The target is a thioesterase from Actinomycetes.

Target sequence: MDAYGHVNNVVYLRYLEEARVDMLFVHAPTQGASRLAEGVVVAKHEIEYLKPLRFRPEPIRVETWVTRVENASFRLAYEVRDPDVVYARAASVMVPYDLVENRPRRLLPEERKVLETFLEAA

Starting nanobody: QLQLVESGGGLVQPGGSLRLSCEASGFTVSDYYMAWYRQAPGKQRELVAFIYDGGKIRYADSVKGRFTISRDNAKNTVYLQMNSLRPEDTAIYYCAKLNSDGLLNHFFYWGKGTPVTVSS

Here is the predicted structure of the unmutated complex.
Amino acid sequence: MDAYGHVNNVVYLRYLEEARVDMLFVHAPTQGASRLAEGVVVAKHEIEYLKPLRFRPEPIRVETWVTRVENASFRLAYEVRDPDVVYARAASVMVPYDLVENRPRRLLPEERKVLETFLEAA
Amino acid sequence: QLQLVESGGGLVQPGGSLRLSCEASGFTVSDYYMAWYRQAPGKQRELVAFIYDGGKIRYADSVKGRFTISRDNAKNTVYLQMNSLRPEDTAIYYCAKLNSDGLLNHFFYWGKGTPVTVSS
Repeated sequence: MDAYGHVNNVVYLRYLEEARVDMLFVHAPTQGASRLAEGVVVAKHEIEYLKPLRFRPEPIRVETWVTRVENASFRLAYEVRDPDVVYARAASVMVPYDLVENRPRRLLPEERKVLETFLEAA
Repeated sequence: QLQLVESGGGLVQPGGSLRLSCEASGFTVSDYYMAWYRQAPGKQRELVAFIYDGGKIRYADSVKGRFTISRDNAKNTVYLQMNSLRPEDTAIYYCAKLNSDGLLNHFFYWGKGTPVTVSS
């Protein structure tokens, strides 16, 4: 929160993190992609601030979906919004990670199938 | 030094109850995403319950209404109250902390697990 009572960019990133955690570690594993909990890395992140968001007691909606699934990465898109207002849009490039070998890994076929169920055009 | 110590597992009859505890040291549980996962023999590890750093809670469909995740910040402990236990709840239960240091890395730190057996 900045000195004017607005949500600052660090707080936006926390909103995006929560949405990403929810998709990748709560919903995706429930659909059969439990290996994502072994690790993922954000390789790239972009955010566009469209309208100021004031600090408030009402919850903010963060919509998250998959825009692309590659062999060893996938792309997420986000909107931070109310029903009639989009405050920010964002995107992330996600890379699944092998903790044993300490390096990026390819998506498993079951992980790809689950991610494709969240797929929407950008 | 970061540690997660699970306890409270055991043998219980169907319909019974257990409370699992996960005592954390080296970090504050309310600052992190915390979860319970379980793994039955021959199966993949699956989510049971997830508590977000802001206190929001999610459950797997298979345990909704029967299990409750909670935390006691004074004891730096996360709990899983398991009621109306069924044979299919038999598994090793793991406490988990999400290591998230900002934008880059999302890795779970796992406890060693506590076994739960539900049988007559």

All structures and effects on binding described here come from computer prediction, not laboratory measurement.

## Variant 1

With tyrosine 52 to phenylalanine, aspartate 53 to isoleucine and glycine 54 to serine, the binder's predicted affinity moves upward. Phe52 gives up a hydrogen bond to target Asp22 but gains packing against Val21 and Val26. Replacing Asp53 sacrifices a salt bridge to target Arg14 while removing a negative charge beside target Glu18, which now hydrogen-bonds to Ser54. Binder Lys56 also pairs with target Asp22.

Less repulsion and more packing plausibly outweigh the losses. This becomes the parent sequence.

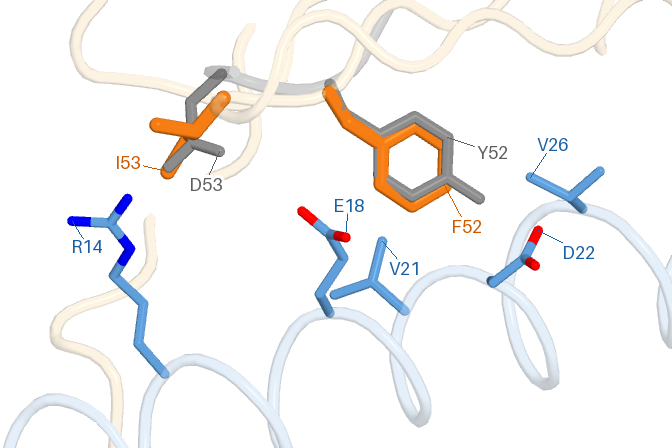
Tyrosine 52 to phenylalanine and aspartate 53 to isoleucine (old side chains gray, new orange), with target Arg14, Glu18 and Asp22 in blue. The close-ups each come from a single predicted structure, whose polar contacts are dashed; a bond that most other predictions lack is treated as absent in the text.

## Variant 2

If leucine 104 to phenylalanine, asparagine 105 to isoleucine and histidine 106 to tyrosine are applied, binding is predicted to stay about flat. Ile105 rests against target Val41, and Tyr106 adds a hydrogen bond to target Glu17. Backbone bonds to target Val40 and Val42 persist. The new contacts bring no clear benefit, so the parent sequence stays.

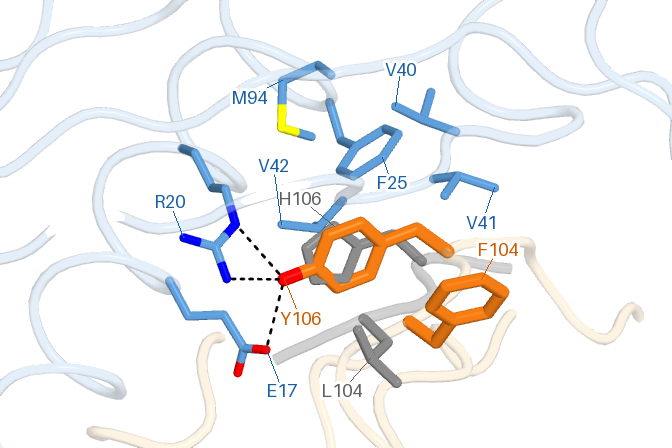
Histidine 106 to tyrosine and leucine 104 to phenylalanine, with target Glu17, Arg20 and Val42.

## Variant 3

According to the prediction, tyrosine 33 to methionine, phenylalanine 52 to isoleucine and glycine 102 to aspartate make the binder much worse at holding the target. Met33 lacks the hydroxyl that bonded target Glu17, and the smaller Ile52 no longer reaches target Val21, Asp22 or Val26. Binder Ser54 loses its hydrogen bond, and Lys56 its bridge to target Asp22.

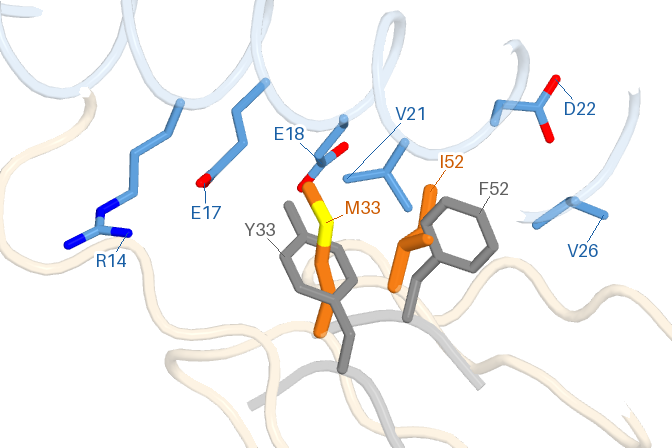
Tyrosine 33 to methionine and phenylalanine 52 to isoleucine, with target Glu17, Val21 and Val26.

## Variant 4

Following tyrosine 33 to histidine, lysine 56 to aspartate and leucine 103 to isoleucine, modelled affinity is roughly maintained relative to the parent sequence. His33 preserves the hydrogen bond to target Glu17, while Asp56 puts a like charge near target Glu18. The binder shifts, letting its Asn105 bond target Glu17 and Arg20, which may compensate. Nothing is carried forward.

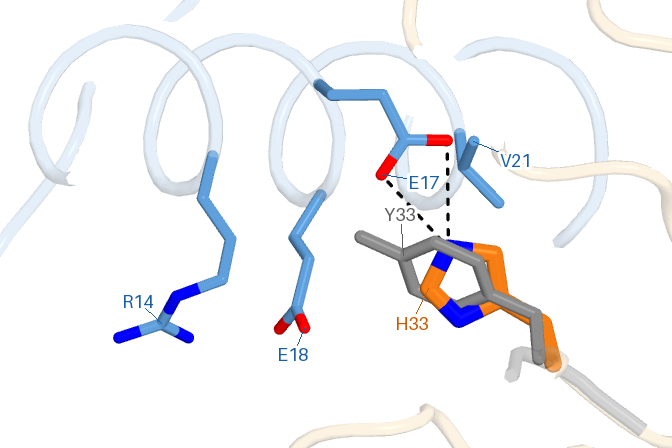
Tyrosine 33 to histidine, with target Glu17, Glu18 and Val21.

## Variant 5

Under tyrosine 32 to asparagine, asparagine 105 to isoleucine and histidine 106 to tyrosine, computed affinity rises. Ile105 meets target Val41. Tyr106 hydrogen-bonds to target Glu17 as well as Arg20, and extends its packing to target Val42 and Met94.

Variant 2 shares both mutations, so the difference presumably involves keeping Leu104 or introducing Asn32, which makes no lasting contact. The contacts don't settle which. This is the new parent sequence.

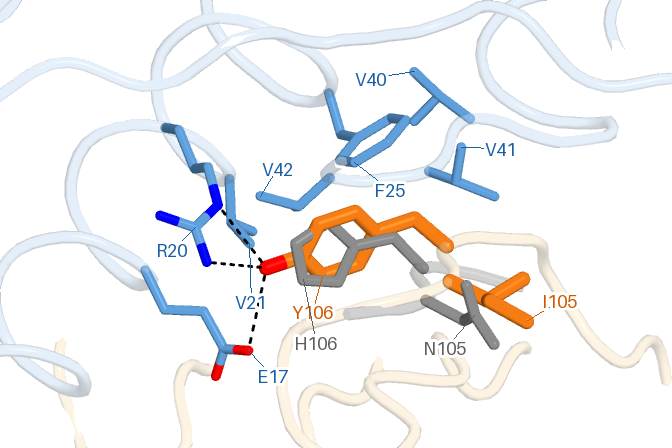
Histidine 106 to tyrosine and asparagine 105 to isoleucine, with target Glu17, Arg20 and Val41.

## Variant 6

Apply serine 54 to asparagine, leucine 98 to arginine and tyrosine 106 to lysine, and predicted binding goes down sharply. No reliable bound structure emerges. Leu98 and Tyr106 both lay against target Phe25, so putting charges on that greasy patch is a likely cause.

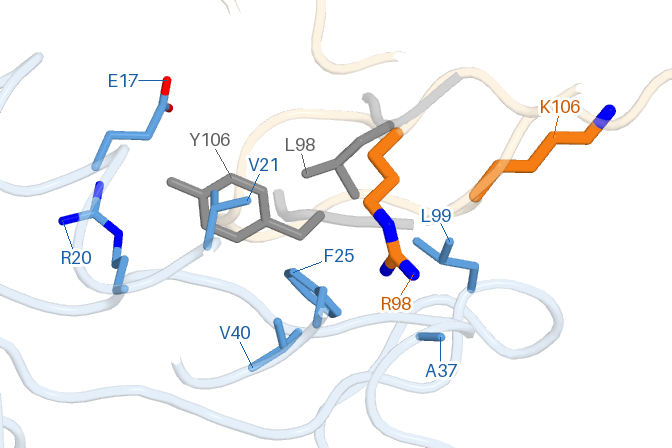
Tyrosine 106 to lysine and leucine 98 to arginine, laid onto the parent's pose, with target Arg20, Val21 and Phe25.

## Variant 7

The prediction is that tyrosine 33 to methionine, serine 54 to threonine and arginine 58 to phenylalanine leave the binder with a far weaker hold. Thr54 keeps the bonds to target Glu18, but Met33 loses the hydrogen bond to target Glu17, and Phe58 the salt bridge to target Asp22. Both still pack, suggesting these carboxylates need polar partners.

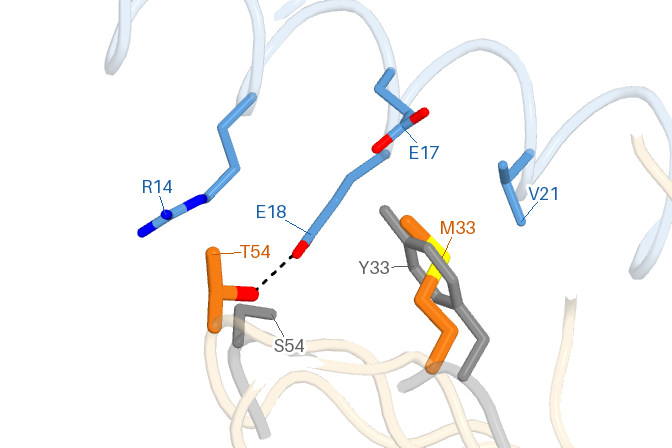
Tyrosine 33 to methionine and serine 54 to threonine, with target Glu17 and Glu18.

## Variant 8

Expected affinity following phenylalanine 50 to methionine, phenylalanine 52 to tyrosine and isoleucine 53 to asparagine decreases against the parent sequence. Phe50 covered target Val21 and Val26, whereas Met50 only grazes the surface. Tyr52 regains its bond to target Asp22 but leaves Val26, and binder Lys56 loses its salt bridge. Poorer coverage of the valines may be responsible.

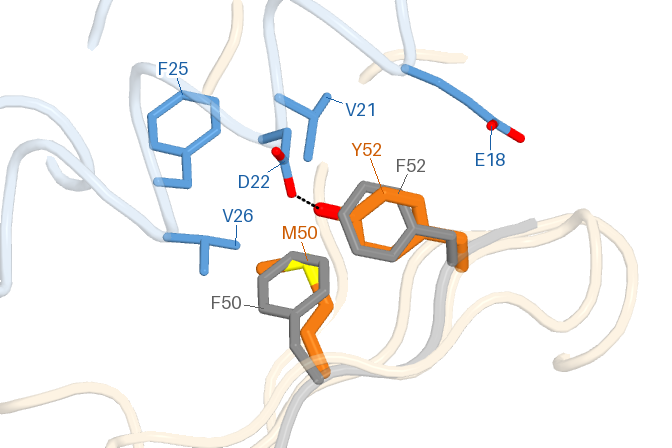
Phenylalanine 52 to tyrosine and phenylalanine 50 to methionine, with target Val21, Asp22 and Val26.

## Variant 9

With phenylalanine 52 to threonine, serine 100 to aspartate and phenylalanine 107 to valine, predicted affinity moves steeply downward. Thr52 trades broad ring packing for a hydrogen bond to target Glu18, and Asp100 brings negative charge close to target Glu17. Either could hurt. Val107 still touches target Leu99 and adds Glu38.

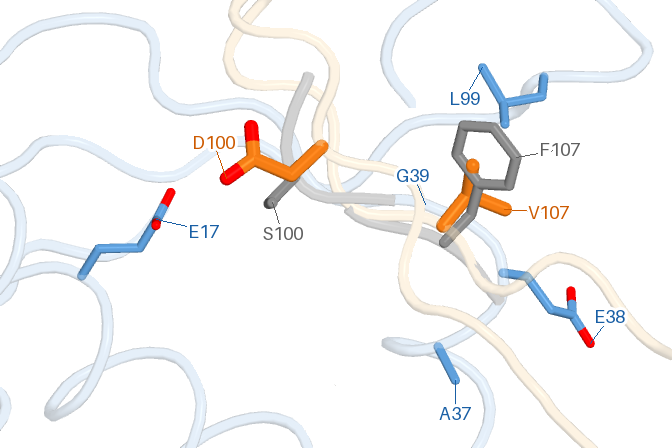
Phenylalanine 107 to valine and serine 100 to aspartate, with target Glu17, Glu38 and Leu99.

## Variant 10

If the binder takes asparagine 99 to histidine, leucine 104 to phenylalanine and isoleucine 105 to leucine, modelled binding stays about level. Phe104 adds packing on target Val42, and Leu105 reaches target Tyr97 and Leu99. Binder Tyr106 loses packing on target Val40 and Met94, perhaps cancelling the gain. The parent sequence is kept.

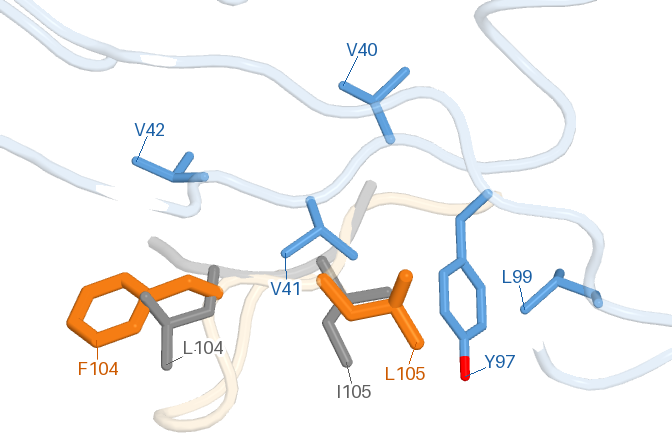
Isoleucine 105 to leucine and leucine 104 to phenylalanine, with target Val42, Tyr97 and Leu99.

## Variant 11

As modelled, isoleucine 53 to arginine, leucine 98 to isoleucine and serine 100 to asparagine make the binder worse at holding the target. Arg53 sits near target Arg14, where repulsion is likely. Ile98 keeps leucine's partners, but binder Tyr106 loses packing against target Arg20, Val40 and Met94.

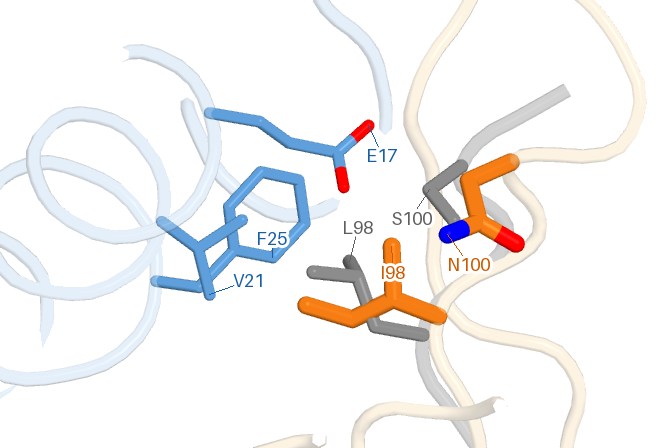
Leucine 98 to isoleucine and serine 100 to asparagine, with target Glu17, Val21 and Phe25.

## Variant 12

After asparagine 99 to histidine, leucine 104 to glycine and isoleucine 105 to glycine, computed affinity falls below that of the parent sequence. His99 makes no stable contact. Position 104 loses its backbone bond to target Val42, and 105 its packing on target Val41. Glycine can form backbone bonds, so added loop flexibility probably explains the first loss.

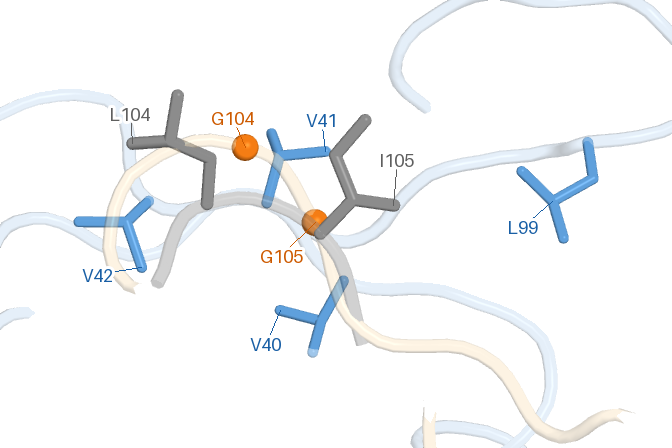
Leucine 104 and isoleucine 105 to glycine, with target Val40, Val41 and Val42.

## Variant 13

Under isoleucine 57 to leucine, leucine 104 to phenylalanine and isoleucine 105 to leucine, predicted affinity hardly moves. Leu57 stays off the interface, Phe104 keeps the backbone bond, and Leu105 again reaches target Tyr97 and Leu99. These positions seem to tolerate hydrophobic swaps, but none is adopted.

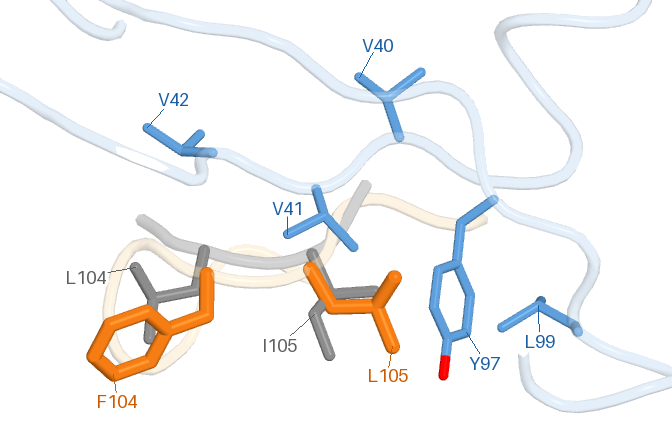
Isoleucine 105 to leucine and leucine 104 to phenylalanine, with target Val41, Val42 and Tyr97.

## Variant 14

If serine 54 to histidine, leucine 98 to isoleucine and tyrosine 106 to tryptophan are applied, binding is expected to drop heavily. His54 still bonds target Glu18, and Ile98 keeps its packing. Trp106 retains the backbone bond but loses tyrosine's hydrogen bonds to target Glu17 and Arg20, plausibly the main cost.

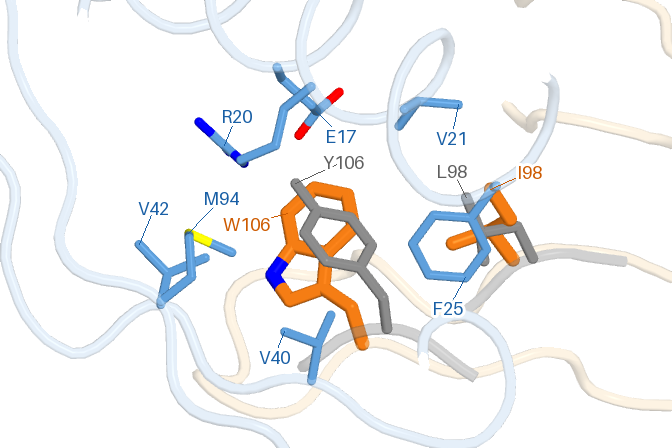
Tyrosine 106 to tryptophan and leucine 98 to isoleucine, with target Glu17, Arg20 and Phe25.

## Variant 15

According to the prediction, phenylalanine 52 to leucine, serine 54 to aspartate and leucine 103 to isoleucine greatly weaken the binder's hold. Leu52 misses target Val21 and Val26, Asp54 sets a carboxylate against target Glu18, and binder Lys56 loses its salt bridge. Lost packing and repulsion probably add up, while Ile103 remains out of contact.

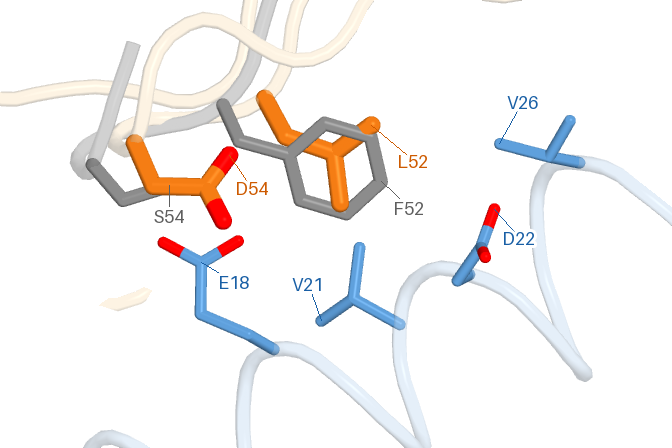
Phenylalanine 52 to leucine and serine 54 to aspartate, with target Glu18, Val21 and Val26.

## Variant 16

Predicted affinity following serine 54 to lysine, isoleucine 105 to leucine and phenylalanine 108 to tryptophan decreases relative to the parent sequence. Despite its complementary charge, Lys54 only brushes target Glu18, losing serine's hydrogen bonds. Leu105 swaps target Val41 for Leu99, and Phe52 slips off target Val21. A new backbone bond from Trp108 to target Ala37 apparently cannot compensate.

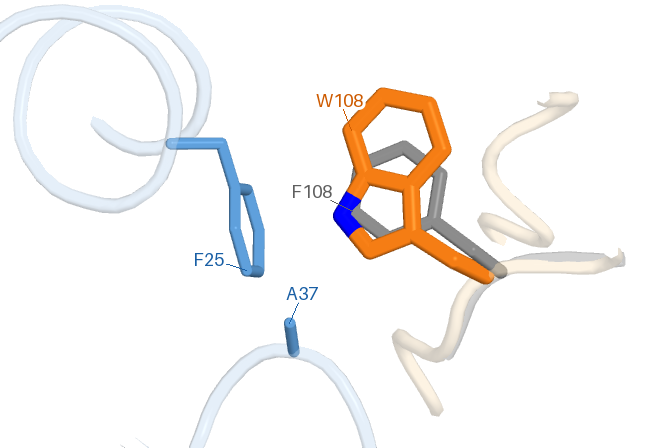
Phenylalanine 108 to tryptophan, with target Phe25 and Ala37.

## What this target wants

The best design is variant 5, which carries Asn32, Phe52, Ile53, Ser54, Ile105 and Tyr106. It is predicted to bind far better than the starting nanobody, with moderate confidence in the modelled interface.

Final sequence: QLQLVESGGGLVQPGGSLRLSCEASGFTVSDNYMAWYRQAPGKQRELVAFIFISGKIRYADSVKGRFTISRDNAKNTVYLQMNSLRPEDTAIYYCAKLNSDGLLIYFFYWGKGTPVTVSS

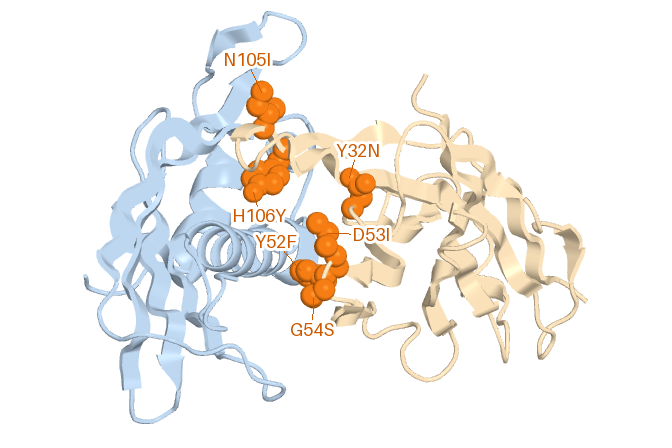
The final complex, with the target pale blue, the binder pale orange and the mutated side chains as orange spheres.

Because the mutations come in groups, preferences at single positions are inferences. Along the target helix, the predictions favor polar partners for the acids: a hydrogen-bonding ring at binder position 33 for Glu17, a small hydroxyl side chain at 54 for Glu18, and binder Lys56 and Arg58 for Asp22. The neighboring target Val21, Phe25 and Val26 suit hydrophobic cover from binder Phe50, Phe52, Leu98 and Phe108.

At the target's Val40 to Val42 strand, they favor backbone pairing, with sizeable hydrophobic residues at binder positions 104 and 105. Tyrosine at 106 ties that strand to target Glu17 and Arg20.

The predictions argue against acids at binder positions 54 and 100, arginine at 53, charges at 98 and 106, and glycines at 104 and 105. They also disfavor giving up the ring at 52 or the side-chain hydrogen bonds at 33 and 106.